# Changing an antibody's loops against a Pseudanabaena DUF1830 protein

The starting design is an antibody Fv, modelled across the strands and neighbouring loops of a DUF1830 domain-containing protein from an unclassified Pseudanabaena. Everything here, structures and binding outcomes alike, is computed rather than measured.

Target: MSKRCLCQYRNLERSVRVVRAASDKNCYIERSVFPQQYFVFWATRDTTLEVFSSLSAHLLLEDRISCDRLEVGEGDRDVF

Starting design: VH: EVQLQQSGAELVKPGASVKLSCTASGFTYNNYFIHWVKQRPEKGLEWIGRIIMGFSYSKYDPKFQDKATITADTSSNTAYLQLSSLTSEDTAVYYCAGREYGSNFYWGQGTTLTVSS VL: DIQMTQSPASLSASVGETVTITCRASGNINFSVAWYQQKQGKSPQLLVYNADNLADGVPSRFSGSGSGTQYSLKINSLQPEDFGSYYCQHDSNGRLTFGGGTKLEIK

A model of the two together, with the target as the first chain:
């Protein structure tokens, strides 16, 4: 898989999340994302975004999201 | 300090097109959001759409999909709102508003568009 | 699409009073609410974000609250400079939806 897609993650929780993904051998994505904040990034469609909560000095895995589900849509509609 | 500077007031005739601009400065990152919002006299705020700067990726409210085109020139940090086939319903103040890393939303000063025959 | 119903549409109150403005969403909006003040002839100014976080530089007499589908802006000890219009705003995956606004008049 060589094609990258533009991805958008939004933290819908009330506390900070740390997100992690390897987009290829040369890049490791790690970012703190505050409540309601967006993070826009490139990834291959089969990359998995791991979402962690931060509790004390530990990261707890909360979710694993395939980046093809995070692709910024070609369409127009986002519904919650 | 983030600032959004909008282009000056426009007086145009029905049927014409207009292109409004919003120049951003002071953002820390090269990718941020610019939104466009319409406010008619004595009316509330209406979201037109947004663009992701740096990627030139636009999303619109369906109500404005055939009226508005949002573009950007990333070299000048400028977003544009083009409005076509103008009618009196397009007479309004148009705001740009920017958001990046963090929760703060920054607003431009507004551009008054008057569509008059 | 989420619709935001803001009430009241207009409100008169005296200096020193406490007022509350409410926004009701057509579905759960999960604290994705901001509140703005707009003085006549000026752009909107952020007061509250994420439902209950006070924006920098905003007086502590302003506060936000709510959950689920109903959110409120409270102004304690109303001051003369607080008159103007107030709007709630929801952000649904980048789509902004505004309440109809509340015009606050000081009596």
């Amino acid at each position: 898989m060589s094609k990258r897609c533009l991805c958008q993650y939004r933290n819908l929780e009330r506390s900070v999340r740390v997100v992690r993904a390897a987009s290829d051998k040369n890049c490791y994505i790690e970012r703190s994302v505050f409540p309601q904040q967006y993070f826009v990034f490139w990834a291959t469609r089969d990359t998995t975004l791991e979402v962690f909560s931060s509790l004390s000095a530990h990261l707890l895995l909360e979710d694993r999201i395939s980046c093809d589900r995070l692709e910024v849509g070609e369409g127009d509609r986002d519904v919650f | 300090e983030v600032q959004l500077q909008q282009s000056g007031a426009e007086l145009v005739k029905p049927g014409a097109s207009v292109k409004l601009s919003c120049t951003a400065s002071g953002f820390t990152y090269n990718n941020y959001f610019i939104h466009w919002v319409k406010q008619r006299p004595e009316k509330g705020l209406e979201w037109i759409g947004r663009i992701i700067m740096g990627f030139s990726y636009s999303k619109y409210d369906p109500k404005f999909q055939d009226k508005a085109t949002i573009t950007a020139d990333t070299s000048s940090n400028t977003a544009y709102l083009q409005l076509s086939s103008l009618t009196s319903e397009d007479t309004a103040v148009y705001y740009c508003a920017g958001r990046e890393y963090g929760s703060n939303f920054y607003w431009g000063q507004g551009t008054t568009l008057t569509v008059s025959s | 699409d989420i619709q935001m119903t803001q009430s009241p549409a207009s409100l008169s109150a005296s200096v020193g009073e406490t007022v509350t403005i409410t926004c009701r969403a057509s579905g759960n909006i999960n604290f994705s609410v901001a509140w703005y003040q707009q003085k006549q002839g000026k752009s909107p100014q952020l007061l509250v974000y994420n439902a209950d976080n006070l924006a920098d530089g905003v007086p502590s007499r302003f506060s936000g609250s709510g959950s689920g589908t109903q959110y409120s802006l409270k102004i304690n000890s109303l001051q003369p400079e607080d008159f103007g219009s107030y709007y709630c705003q929801h952000d649904s995956n980048g789509r902004l939806t505004f309440g109809g606004g509340t015009k606050l008049e000081i009596k």

Numbering is sequential along each chain. Antibody residues are marked VH or VL, and unmarked ones belong to the target. VH lays aromatic rings against Leu6, Tyr38, Val40, Trp42 and Val72, while VL makes mostly polar contacts around Arg10, Arg14 and Tyr38. Each mutant is built on the current lead, initially this design, and compared with it.

## VH Phe33→Trp, VH Gly102→Glu and VL Asp91→His

VH Phe33 rests on Tyr38 and Val40, and VH Gly102 grazes Gln37. VL Asp91 forms a salt bridge with Arg10 and hydrogen-bonds to Tyr38. Do these changes improve recognition?

Prediction: No, recognition worsens. The model cannot place the mutant reliably. Losing the salt bridge may contribute, but the changes are confounded.

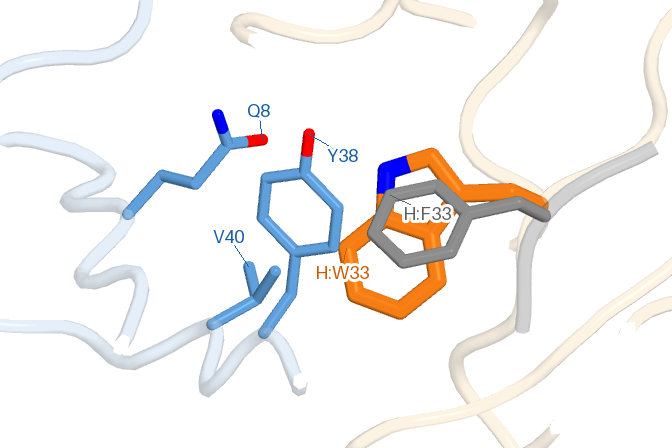
VH Phe33→Trp near Gln8, Tyr38 and Val40, with the old side chain gray, the new one orange and target residues blue. Each close-up shows one of several predicted models, with close polar atoms joined by dashes; a bond that most other predictions lack is treated as absent in the text.

## VL Ser92→Trp

VL Ser92 brushes Arg10, Tyr38, Asp78 and Phe80. Does tryptophan here affect binding?

Prediction: It seems to: binding weakens. No dependable pose emerges, perhaps because the large ring crowds this spot.

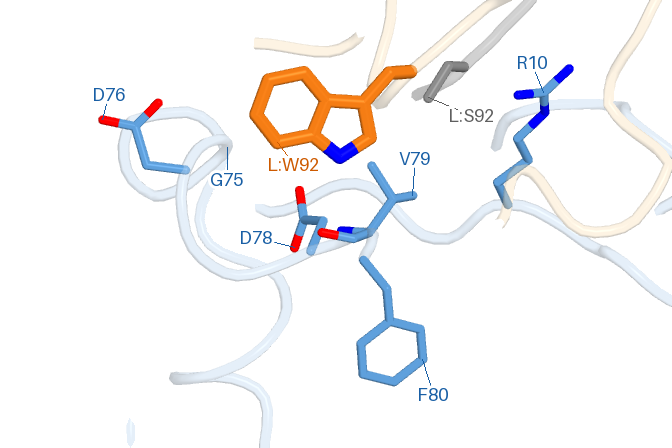
VL Ser92→Trp beside Arg10, Asp78 and Phe80.

## VH Phe55→Asn, VH Gly102→Leu and VL Phe31→Tyr

VH Phe55 lies against Leu6, Val40 and Trp42, VH Gly102 skims Gln37, and VL Phe31 leans on Arg14. Are these changes bad news for binding?

Prediction: Yes, they are. The pose is uncertain, and no single change can be blamed.

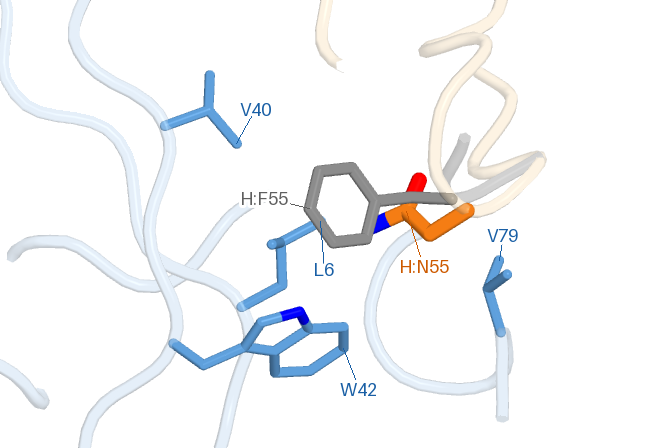
VH Phe55→Asn near Leu6, Val40 and Trp42.

## VL Asp91→Gly

VL Asp91 engages both Arg10 and Tyr38. Does glycine improve recognition?

Prediction: No, recognition worsens, with no clear docking position. The acid's pairing with Arg10 probably matters, though glycine could also loosen the loop.

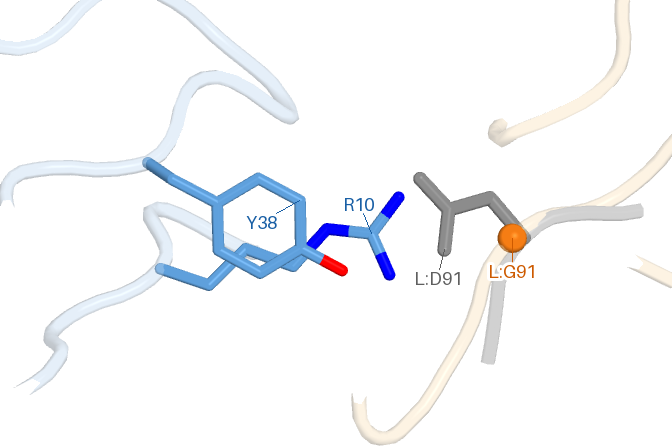
VL Asp91→Gly with Arg10 and Tyr38.

## VH Phe33→Tyr

VH Phe33 sits against Tyr38 and Val40. Does adding a hydroxyl affect binding?

Prediction: It seems to: binding weakens. The placement becomes unreliable, suggesting that this snug, largely nonpolar contact has little room for the extra group.

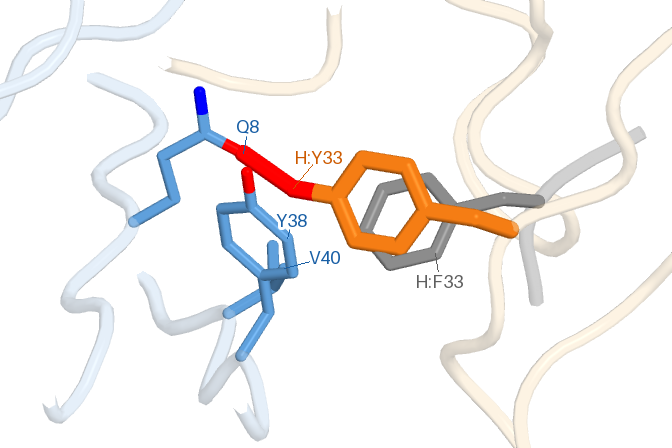
VH Phe33→Tyr near Gln8, Tyr38 and Val40.

## VL Gly94→Trp

The backbone of VL Gly94 hydrogen-bonds to Tyr38. Is tryptophan bad news here?

Prediction: Yes, it's bad news. The model settles on no convincing arrangement, and so much bulk may keep the backbone from reaching Tyr38.

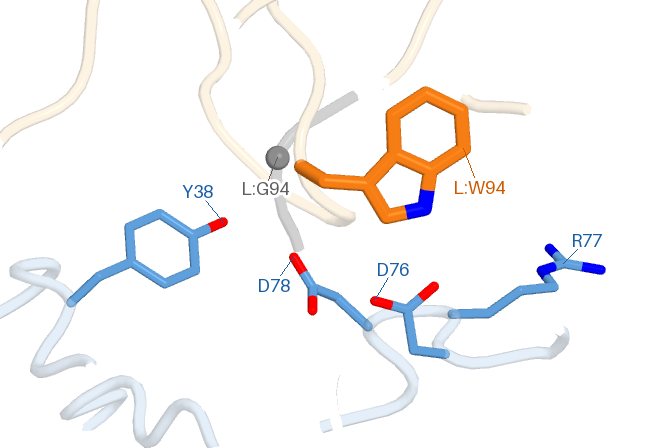
VL Gly94→Trp beside Tyr38, Asp76, Arg77 and Asp78.

## VL Asp91→Ala

VL Asp91 offers its carboxylate to Arg10 and also bonds to Tyr38. Does alanine improve recognition?

Prediction: No, recognition worsens, and the pose is again unresolved. Alanine is less flexible than glycine, so the missing carboxylate is the likelier explanation for both.

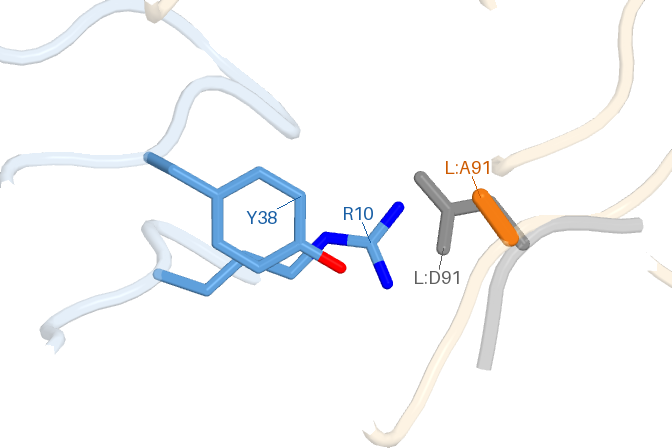
VL Asp91→Ala with Arg10 and Tyr38.

## VH Ser103→Phe

VH Ser103 makes only glancing contact with Pro35. Does phenylalanine affect binding?

Prediction: It doesn't appear to. The ring meets Phe34 and VL Ser32 gains a hydrogen bond to Gln36, yet these contacts bring no clear benefit. The change is not kept.

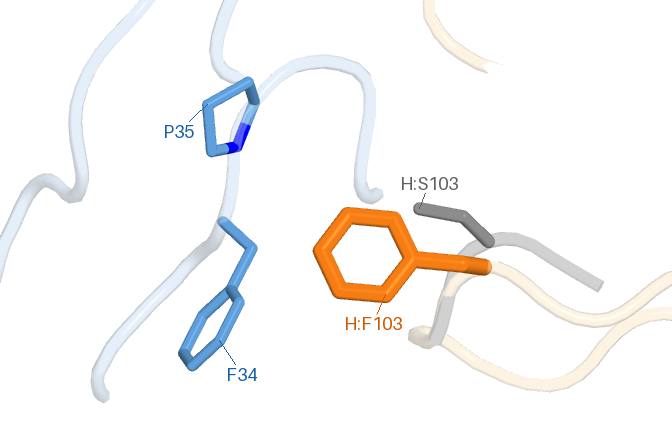
VH Ser103→Phe near Phe34 and Pro35.

## VL Ser32→His

VL Ser32 hydrogen-bonds to Arg10. Is histidine bad news for binding?

Prediction: Yes, it is. No trustworthy pose results. A ring may fit poorly where a small hydroxyl serves.

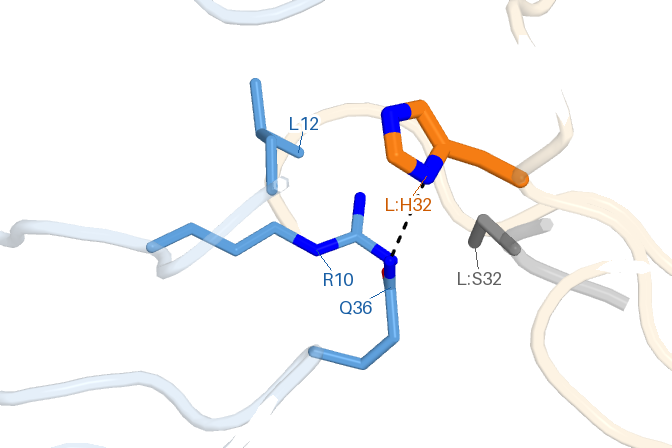
VL Ser32→His among Arg10, Leu12 and Gln36.

## VH Glu100→Asp

VH Glu100 has no lasting contact with the target. Does a shorter acid improve recognition?

Prediction: Yes, recognition improves, and this mutant becomes the current lead. VH Asp100 merely grazes Gln37, so direct contacts do not explain the gain.

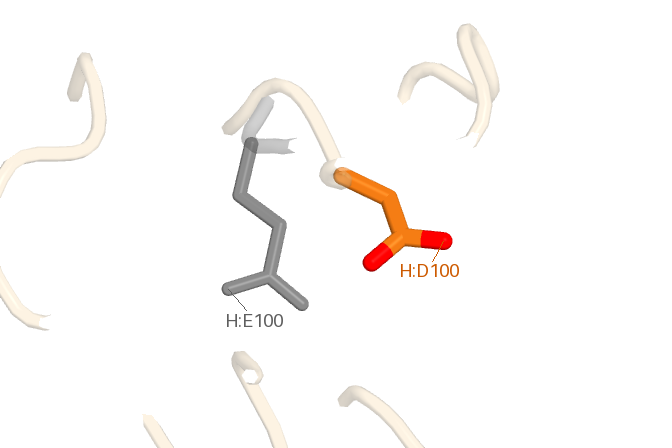
VH Glu100→Asp, with no target residue near enough to draw.

## VH Phe55→Tyr, VL Asp52→Glu and VL Asp91→Gly

VH Phe55 covers Leu6, Val40 and Trp42, while VL Asp52 and VL Asp91 form salt bridges with Arg14 and Arg10, respectively. Do these changes affect binding?

Prediction: They seem to: binding weakens sharply, leaving no credible pose. VL Asp91→Gly is unfavorable alone, and the others may add to the loss.

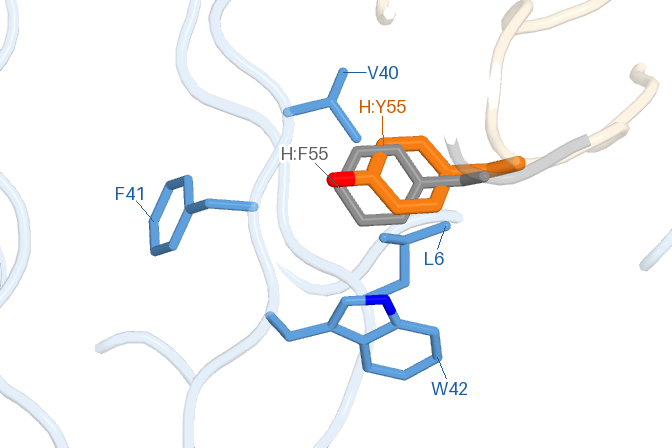
VH Phe55→Tyr near Leu6, Val40 and Trp42.

## VH Ser58→Gln

VH Ser58 makes no consistent contact with the target. Is glutamine bad news?

Prediction: No, neither good nor bad. Glutamine also finds no partner, which probably explains the indifference. The current lead stays.

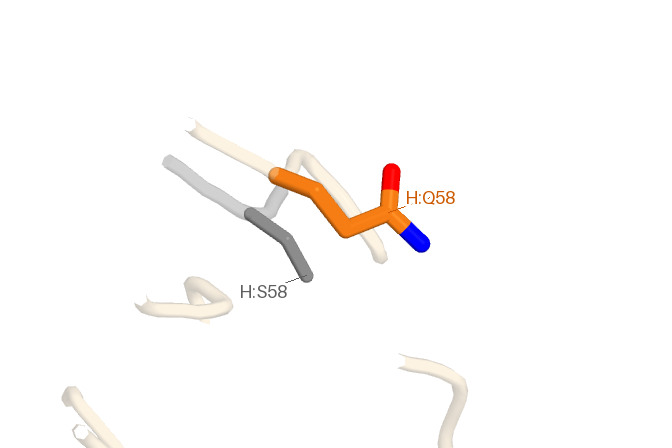
VH Ser58→Gln, with no target residue close enough to show.

## VH Arg99→Gln

VH Arg99 sits close to Arg10, another positive charge. Does glutamine improve recognition?

Prediction: Yes, recognition improves, and the change joins the current lead. VH Gln99 lightly touches Tyr38, and VH Lys59 now rests on Asp76. A neutral side chain plausibly relieves the repulsion while staying polar.

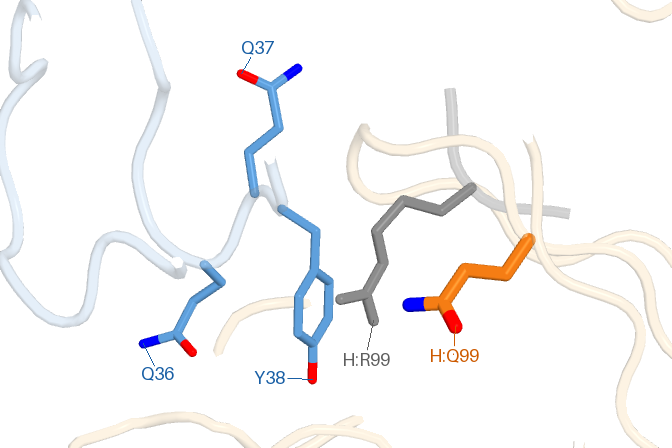
VH Arg99→Gln beside Gln36, Gln37 and Tyr38.

## VH Phe33→Tyr, VH Ile52→Gly and VH Phe55→Lys

All three original residues contact Val40. VH Phe33 also meets Tyr38, and VH Phe55 reaches Leu6 and Trp42. Do these changes affect binding?

Prediction: They seem to: binding weakens greatly, and the model cannot seat the antibody with confidence. VH Phe33→Tyr is unfavorable alone, and stripping more nonpolar cover from Val40 may compound that.

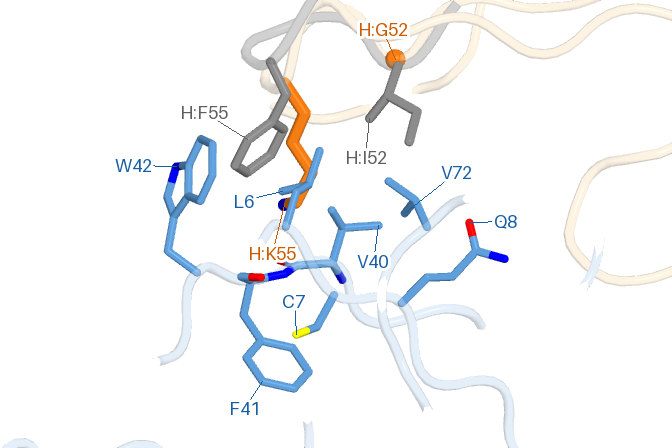
VH Phe55→Lys and VH Ile52→Gly near Leu6, Val40, Trp42 and Val72.

## VL Ser32→Gly

The hydroxyl of VL Ser32 bonds to Arg10. Is removing it bad news?

Prediction: Yes, it's bad news. Glycine loses that bond and only brushes Gln36. Taken with the histidine result, this suggests a place for a small polar side chain.

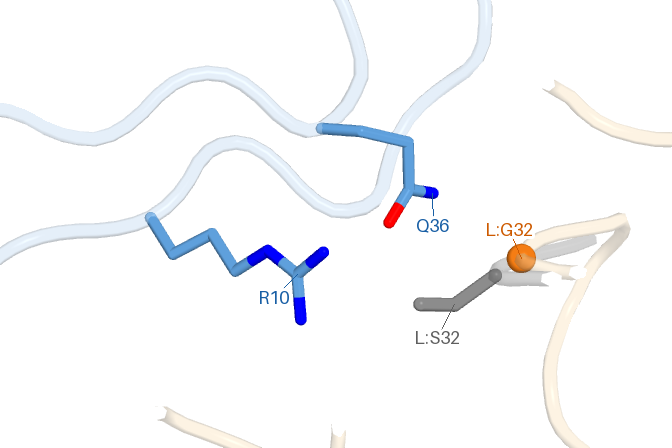
VL Ser32→Gly with Arg10 and Gln36.

## VL Asn30→Gly

VL Asn30 hydrogen-bonds to the backbone of Leu12 and, through its own backbone, to Gln36. Does glycine improve recognition?

Prediction: Yes, recognition improves, giving a new current lead. VL Gly30 just skims Phe80, but neighbouring VL Phe31 gains contact with Leu12, Glu13 and Pro35. Glycine may let the loop settle closer, outweighing the lost bonds. The VL Ser32 bond to Arg10 and the VH Lys59 contact with Asp76 also disappear.

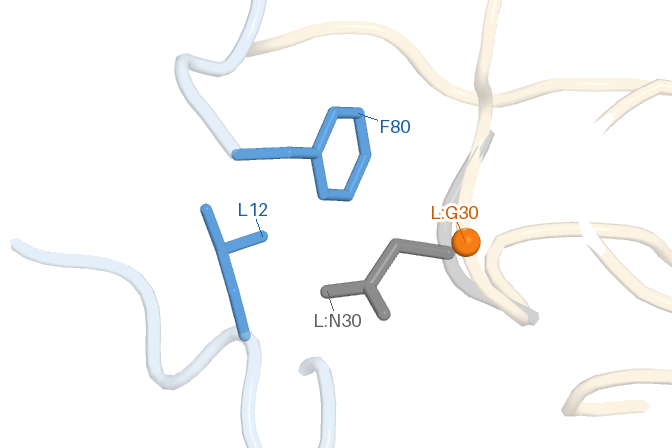
VL Asn30→Gly near Leu12 and Phe80.

## VH Phe55→Thr, VH Asn104→Ile and VL Gly94→Asn

VH Phe55 contacts Leu6, Val40 and Trp42, VH Asn104 has no regular partner, and VL Gly94 bonds to Tyr38 through its backbone. Do these changes affect binding?

Prediction: They seem to: binding improves, and all three are kept. VH Thr55 retains only Leu6, and VH Ile104 stays clear of the target. VL Asn94 keeps the backbone bond and also nestles against Tyr38.

Elsewhere, VH Tyr29 engages Arg31, and VH Asn31 meets Val40 as VH Ile52 leaves it. VH Arg50 loses its bond to Gln8, and VL Asp91 sits less snugly on Arg10. The interface seems to shift, and no one change can take the credit.

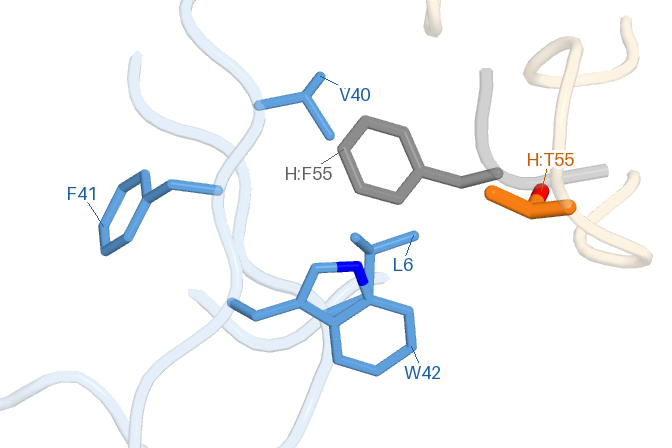
VH Phe55→Thr near Leu6, Val40 and Trp42.

## The resulting design

The best design carries VH Phe55→Thr, Arg99→Gln, Glu100→Asp and Asn104→Ile, plus VL Asn30→Gly and Gly94→Asn. It is predicted to bind far better than the start, although confidence in its modelled interface is only moderate.

Final design: VH: EVQLQQSGAELVKPGASVKLSCTASGFTYNNYFIHWVKQRPEKGLEWIGRIIMGTSYSKYDPKFQDKATITADTSSNTAYLQLSSLTSEDTAVYYCAGQDYGSIFYWGQGTTLTVSS VL: DIQMTQSPASLSASVGETVTITCRASGNIGFSVAWYQQKQGKSPQLLVYNADNLADGVPSRFSGSGSGTQYSLKINSLQPEDFGSYYCQHDSNNRLTFGGGTKLEIK

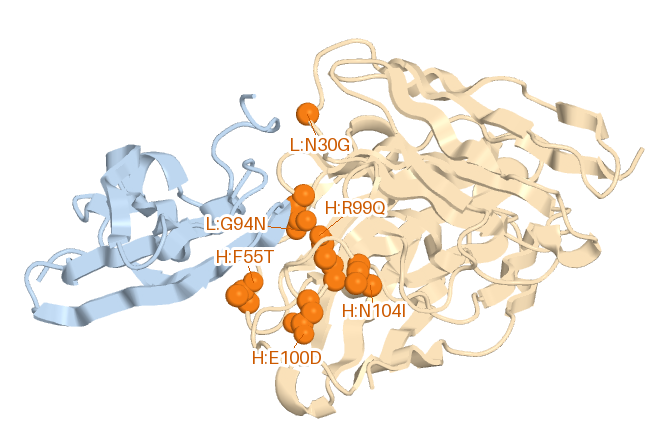
The final complex, with the target pale blue, the antibody pale orange and changed side chains as orange spheres.

## What this target wants

The predictions favor an acid at VL 91, pairing with Arg10 and bonding to Tyr38, and a neutral residue at VH 99 in place of arginine. They favor phenylalanine over tyrosine at VH 33, against Tyr38 and Val40, and aspartate over glutamate at VH 100, for unclear reasons.

In VL, they favor glycine at 30, which appears to let VL Phe31 spread across the Leu12–Arg14 loop, and serine at 32, which ends up bonded to Gln36. The final model also has VL Asp52 paired with Arg14 and VH Tyr101 lying along Tyr38 to Val40, though neither is tested alone. VH 55 need not be aromatic, at least alongside its companion changes.

The predictions argue against removing the VL 91 acid, placing a positive charge beside Arg10, or putting bulky rings at VL 32, 92 or 94.